Edits to a minibinder against the proteinase inhibitor SMPI

A tryptophan on a strand, offering a broad aromatic ring beside backbone groups able to form hydrogen bonds, was the most distinctive residue of the site examined here. The target was the Streptomyces proteinase inhibitor I36 SMPI, and the starting design was a helical minibinder of 66 residues. Nothing was measured in the laboratory; all structures and effects on binding were model predictions.

Target sequence: MRKTFLAATLAATALVPATAPTSGAAPAAPQEPTAQEHSRSAPRSAPAGLAPCGAGQLCLWAKSDFTGARQVHELSTVDIESCVPLPAGHHAQALVNRTGRPVTTYQSAECAETGEFETYPGGGTWVPRSPYAVRAFKIWES

Starting binder sequence: QPYDDPNFTEEDEEEVFAIVEEEYLKNGGFSDEFKAEMKKRSEEKQSARYYAYAIYAMSYLIELYQ

Predicted structure:
């Protein structure tokens, strides 16, 4: 993330301890010695509080458009090629697959193919709106 | 194992977030016209991730600022 907004470097005025500390009282120029402005230059592309889905993760959200309760499933802890039901009473309507593996989502909590299901490739698939409530998934080796 | 959409770069990610954040700060929300514009940009870049990330950023900012 680039923070090129802080190119203004008026700090040079601090080198002049002249007599009357008329020190360019405005040296501050920035006058922002205090402002919260300096924090605005911080990178915000990856929000920390609702952190984006990380590498090796399958992330599911209860509501569309990546809202509501979020579940994170690590590839390293999930049983591969096995049905993984979401906890009882939970479902997902949005997901991000960053596992590097194909993931099939199922309307069926038993991964039955009698309901809706869809396989999403592992190359960073972002699905803001599943056409059905997801109740289970499988992560495939390939 | 390449994971990223080659048409959606790190600079694009920064740009989309900045665009969405500015829109939120100015208007307090996102109109259908704004969403359509972001979708149009996504199509022009041939990058579905562009729009999906824009949707993510919109939802994130709404929850962050209430």
């Amino acid at each position: 993330m680039r923070k090129t907004f802080l190119a203004a470097t008026l700090a040079a005025t601090a080198l002049v301890p002249a007599t009357a500390p008329t020190s360019g009282a405005a040296p501050a120029a920035p006058q922002e010695p205090t402002a919260q402005e300096h924090s605005r230059s911080a990178p915000r592309s990856a929000p920390a509080g609702l952190a984006p889905c990380g590498a090796g993760q399958l992330c599911l959200w209860a509501k569309s458009d990546f809202t509501g309760a979020r579940q994170v499933h690590e590839l390293s802890t999930v049983d591969i090629e096995s049905c993984v039901p979401l906890p009882a009473g939970h479902h997902a309507q949005a997901l991000v697959n960053r596992t590097g593996r194909p993931v099939t989502t199922y309307q069926s909590a038993e991964c039955a193919e009698t309901g809706e299901f869809e396989t999403y490739p592992g190359g960073g698939t972002w699905v803001p709106r599943s056409p059905y409530a997801v109740r289970a998934f499988k992560i495939w080796e390939s | 194992q390449p994971y990223d959409d080659p048409n959606f770069t790190e600079e694009d990610e920064e740009e989309v977030f900045a665009i969405v954040e500015e829109e939120y700060l100015k208007n307090g929300g996102f109109s259908d016209e704004f969403k359509a514009e972001m979708k149009k940009r996504s199509e022009e870049k041939q990058s579905a991730r562009y729009y999906a990330y824009a949707i993510y950023a919109m939802s994130y900012l709404i929850e962050l600022y209430q």

Each mutant was made from the running best, initially the starting design, and compared with it. All edits were to the binder.

(1) Y56M, in helix 3, scored level with the starting design. The edit exchanged an aromatic ring for a flexible thioether chain, but neither design could be placed reliably on the target, so the tie said little about what the position needed. Y56 was kept.

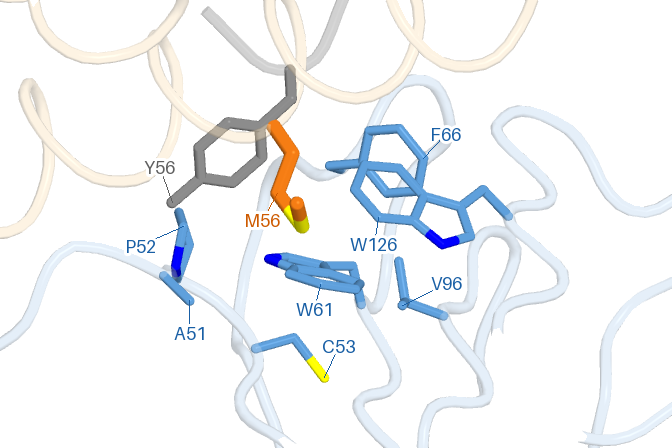
Y56M near target P52, W61, F66 and W126, with the old side chain gray, the new one orange and target residues blue. These views use one predicted model apiece and draw its polar contacts as dashes; the text goes by what most predictions agree on, which may be fewer bonds.

(2) E11L+L64P, in helices 1 and 3 respectively, scored below the starting design and was dropped. There was no dependable binding geometry before or after, and thus no contact to explain the decline. Proline can disrupt a helix, and leucine removed a charge, but the two effects were not separated.

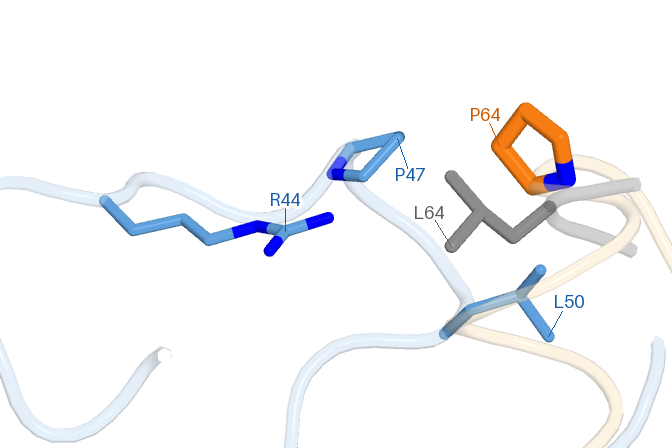
L64P, shown with target R44, P47 and L50.

(3) D4R+E13Q scored above the starting design and became the running best. The binder now took up a defined position, with its Q13, in helix 1, lying against the target's strand tryptophan, W126. Binder R4, in the N-terminal loop, made no persistent contact. Both edits removed negative charge, which may have helped, but neither could be credited individually.

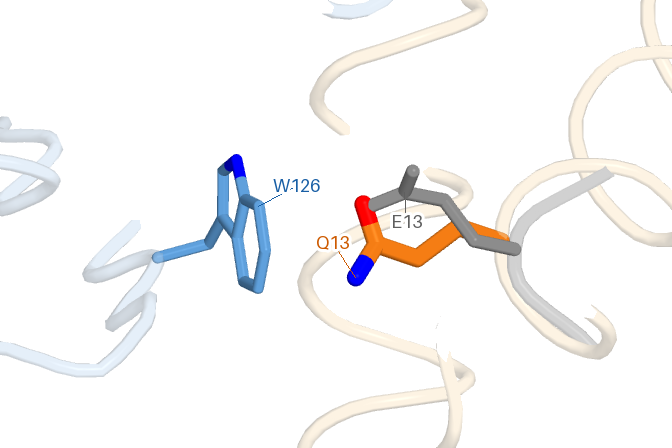
E13Q beside target W126, with the old binder superimposed on the new pose.

(4) Y60W, in helix 3, scored far above the running best and was carried forward. The tyrosine had rested on target A51 and P52. The tryptophan kept these partners, reached target A46, P47 and L50, and formed a hydrogen bond to the L50 backbone. The binder also shifted, bringing its I55 against target P128. The larger indole probably covered this nonpolar, proline-rich stretch more fully than the phenol had, which would account for the predicted gain in binding.

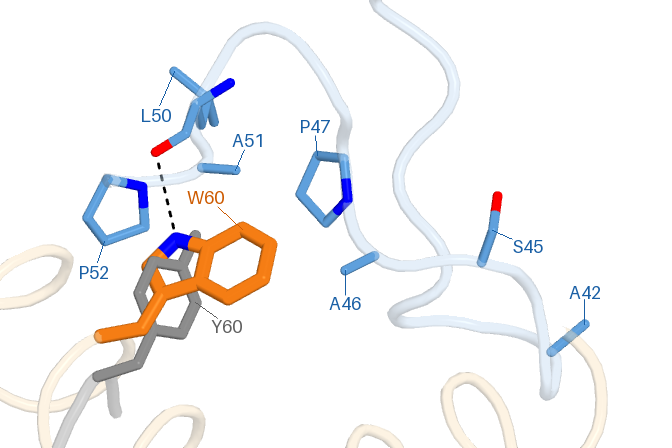
Y60W among target A46, P47, L50, A51 and P52.

(5) With Q13I+A52V, the design scored far below the running best, and neither edit was retained. Binder Q13 had touched target W126, while binder A52, in helix 3, had sat against target W126 and P128. The mutant no longer had a reliable placement. Both new side chains were beta-branched and less suited to a helix, and valine may have crowded a space that fitted alanine, although either edit could have been responsible.

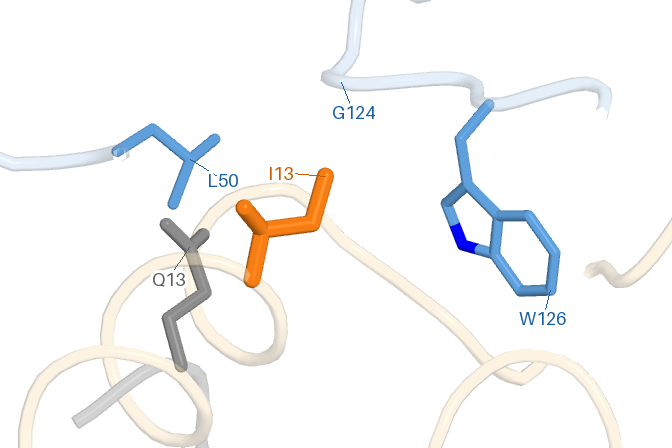
Q13I, shown with target L50, G124 and W126.

(6) A18V, in helix 1, scored about the same as the running best and was not adopted. Neither alanine nor valine held a lasting contact with the target, so the added nonpolar bulk presumably had nothing to cover.

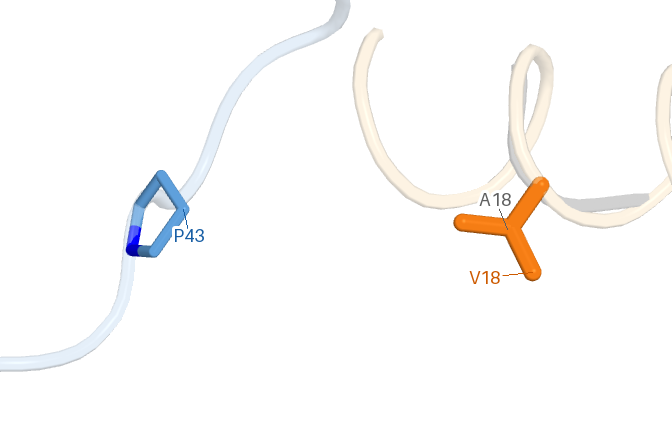
A18V, shown with target P43.

(7) The helix 3 edit R49Q scored above the running best and was kept. Arginine had formed a hydrogen bond to the backbone of target G124. Glutamine bonded instead to the backbone of target W126 and lay against both T125 and W126. The pose adjusted, and binder F17 gained contact with target S45. The shorter, neutral amide appeared to fit this strand more closely, pairing with its backbone right beside the tryptophan ring.

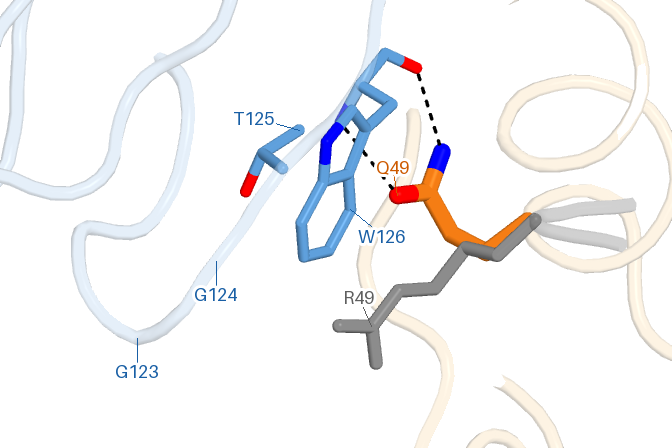
R49Q alongside target G123, G124, T125 and W126.

(8) Y53P+L64D, both in helix 3, scored far below the running best and was discarded. Binder Y53 had leaned on target W126, whereas binder L64 had only grazed target R40; afterward, no trustworthy arrangement of the complex was found. Proline removed an aromatic contact and probably distorted the main contacting helix. That made it the likelier cause, but a contribution from the new aspartate was not excluded.

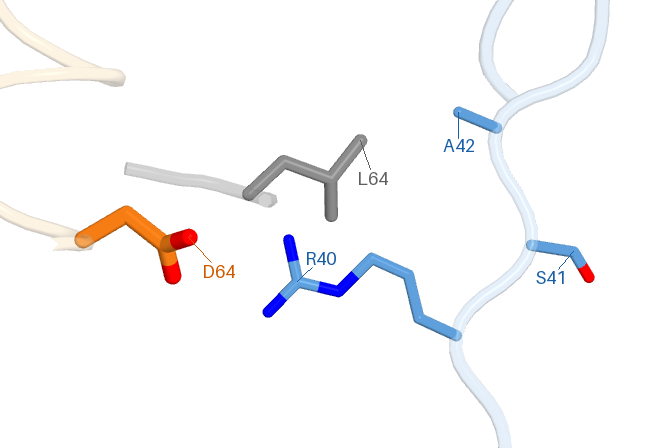
L64D near target R40, S41 and A42, with the mutant superimposed on the earlier design's pose.

(9) F17L+Y65H scored on a par with the running best, which stayed in place. In helix 1, binder F17 had contacted target R44, S45 and A46, and leucine met target A48 instead. In helix 3, histidine gave up the tyrosine's contact with target R40. The pose moved, and binder W60 lost its hydrogen bond to the target L50 backbone. None of the lost interactions therefore seemed indispensable.

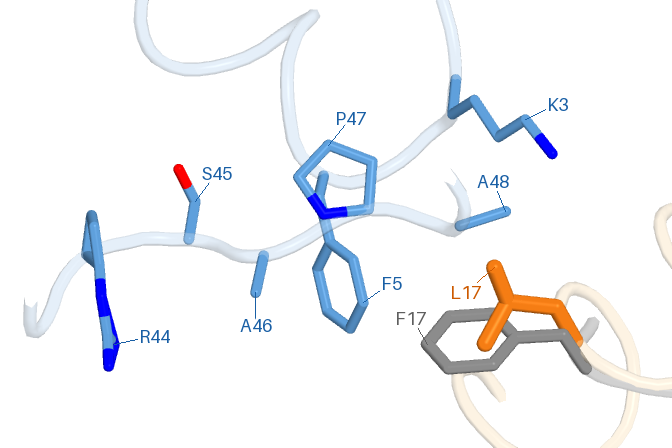
F17L with target R44, S45, A46, P47 and A48.

(10) I55V+Y65L, both in helix 3, scored neither clearly above nor below the running best and was set aside. Although smaller by a methylene group, valine preserved the isoleucine's contacts with target D65, F66 and P128, suggesting that either branched side chain could serve there. Binder L65 lost the tyrosine's contact with target R40, and a shift drew binder Y3 away from target T125 and V127, at no evident net cost.

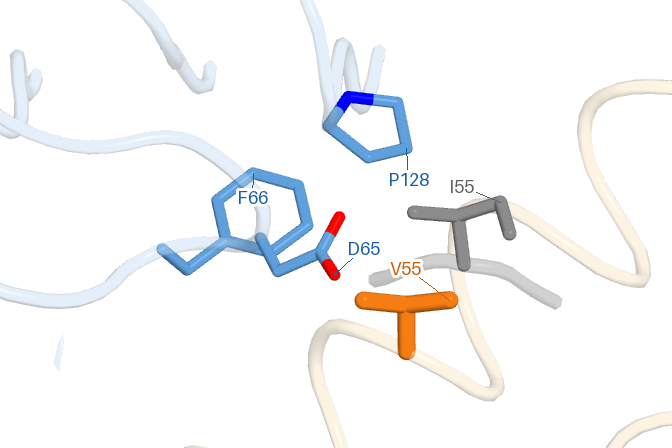
I55V beside target D65, F66 and P128.

(11) Q49N scored level with the running best, so glutamine was retained. Asparagine no longer lay against target T125, but it still touched W126 and bonded to its backbone, and it added a hydrogen bond to the target G124 backbone. As the pose changed, binder Y3 exchanged target Y120 and V127 for P121, and binder F17 left target S45. The tie suggested that the interaction with target W126, shared by both amides, mattered more than their exact length.

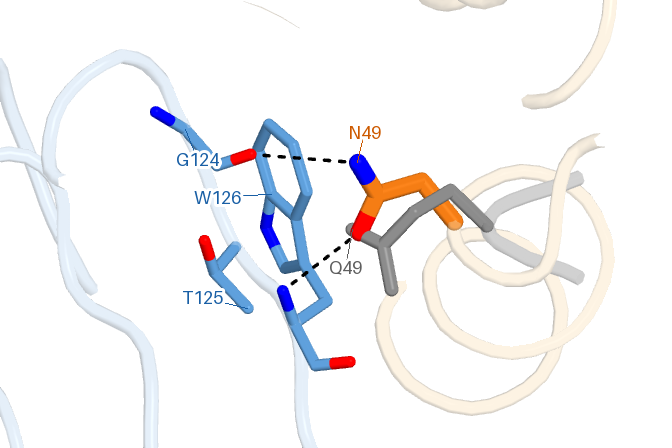
Q49N alongside target G124, T125 and W126.

(12) The helix 3 mutant E63D scored much the same as the running best and was not taken further. Glutamate had lacked a stable partner, whereas aspartate formed a salt bridge with target K3. In the shifted complex, binder Y3 gained target E118 and P121 but lost V127, and binder Q49 lost target T125. The salt bridge brought no net predicted benefit, perhaps because pairing charges often barely repays the cost of removing their water.

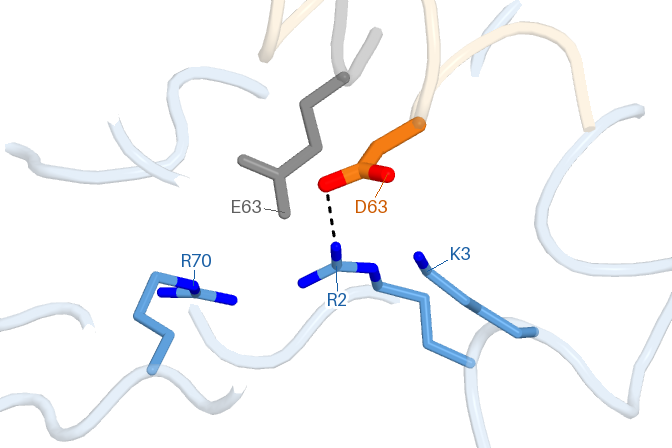
E63D, shown with target R2, K3 and R70.

(13) R4S+F17Y scored about even with the running best, which was left unchanged. Serine, like arginine before it, only brushed target P121. The tyrosine at binder position 17 rested on target P47, replacing the phenylalanine's contacts with R44, S45 and A46. Binder W60 lost its contact with target A46 and its hydrogen bond to target L50. As in mutant 9, this hinted that the indole's value lay more in its nonpolar surface than in that bond.

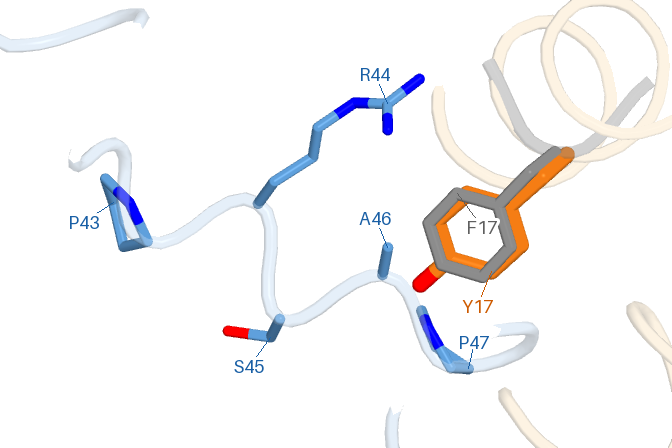
F17Y with target P43, R44, S45, A46 and P47.

(14) Q49Y+E63D scored far below the running best and was rejected. Tyrosine still touched target T125, but lost the glutamine's contact with W126 and the hydrogen bond to its backbone. Binder position 63 had no steady partner before or after. The pose shifted, moving binder Y3 from target Y120, T125 and V127 to P121. Because E63D alone had been neutral, Q49Y was the probable cause: its rigid ring apparently could not meet the strand backbone as a compact amide did.

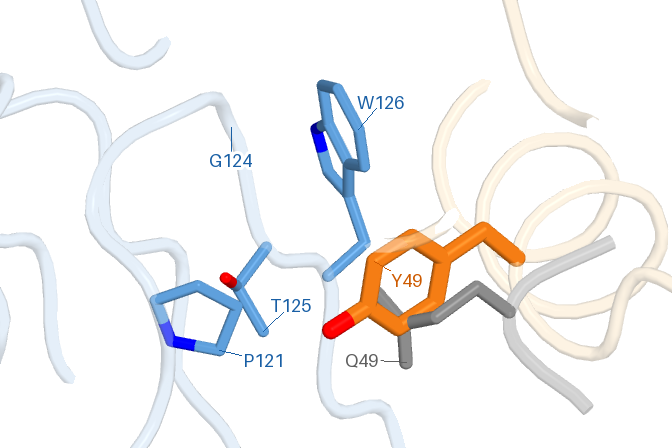
Q49Y near target P121, G124, T125 and W126.

(15) The loop edits Y3F+F8L together scored close to the running best and were not carried forward. Binder Y3 had contacted target Y120, T125 and V127; phenylalanine contacted Y120, P121 and T125, and its backbone formed a hydrogen bond to target E118. Binder F8 had lain against target W126, which leucine only skimmed. The binder moved as well, taking its W60 off target A46. Either the loop tolerated several arrangements, or the gains and losses offset each other.

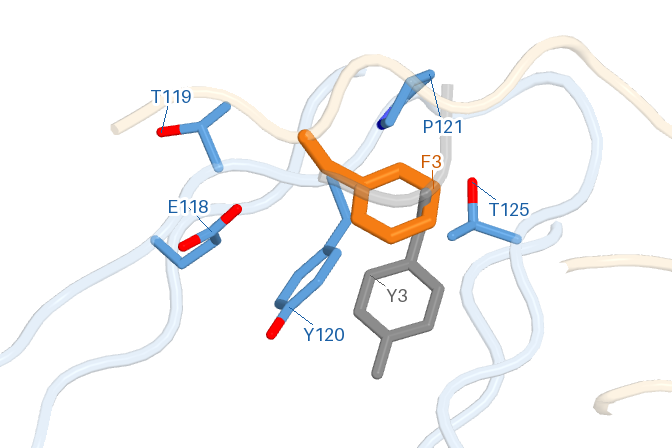
Y3F near target E118, Y120, P121 and T125, with the old binder superimposed on the new pose.

(16) Q13E+F17Y, both in helix 1, scored above the running best and replaced it. The restored glutamate lay against target W126, as glutamine had. Binder Y17 gave up the phenylalanine's contacts with target R44, S45 and A46 and found no regular partner. In the new pose, binder Y3 left target Y120, T125 and V127 and formed a backbone-to-backbone hydrogen bond with target G123. Binder R4 also settled against that glycine and bonded to its backbone. Contacts at the edited positions did not explain the gain, which may have come from this reseating of the loop. Neither edit was tested alone.

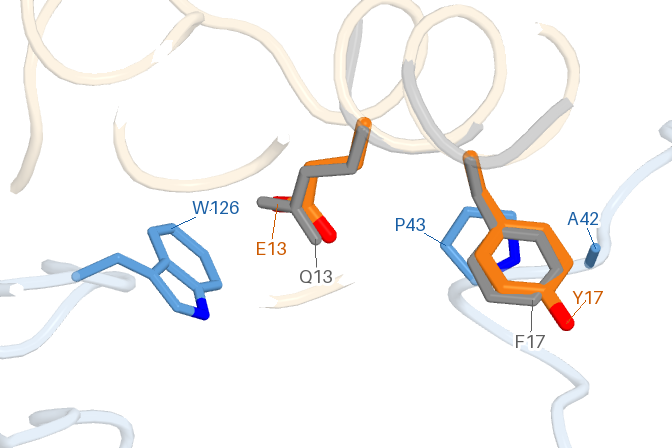
Q13E+F17Y with target A42, P43 and W126, the old binder being superimposed on the new pose.

Mutant 16 was the best design overall. It scored far above the starting design, and its interface was predicted with confidence. With position 13 returned to glutamate, its net edits were D4R+F17Y+R49Q+Y60W.

Final binder sequence: QPYRDPNFTEEDEEEVYAIVEEEYLKNGGFSDEFKAEMKKRSEEKQSAQYYAYAIYAMSWLIELYQ

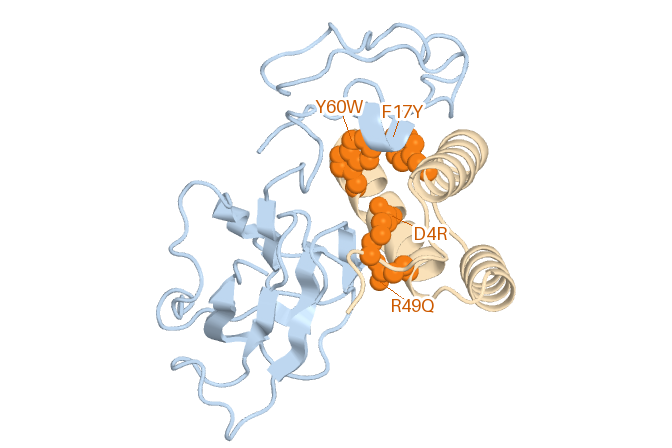
The final complex, with the target pale blue, the binder pale orange and side chains that differ from the start as orange spheres.

The predictions favored a binder that surrounded target W126 and covered the neighboring nonpolar loops, chiefly with helix 3. The clearest preferences were for tryptophan at binder position 60, over target P47, L50, A51 and P52, and for an amide, glutamine or asparagine, at position 49, bonded to the target W126 backbone. Binder F8, E13, the small A52, and the aromatic Y53 and Y56 also lay against that tryptophan. Binder Y56 additionally reached target P52, W61, F66 and V96 and bonded to the C53 backbone, although it was never varied once a defined pose existed. A branched aliphatic residue at binder position 55 suited target F66 and P128, while binder S59 bonded to the F66 backbone and binder Y3 and R4 held the backbone of target G123.

The predictions disfavored tyrosine at binder position 49 and, on the weaker evidence of paired edits, proline in helix 3 and beta-branched residues at positions 13 and 52. They offered little reward for extra bulk at binder position 18 or for a salt bridge from position 63.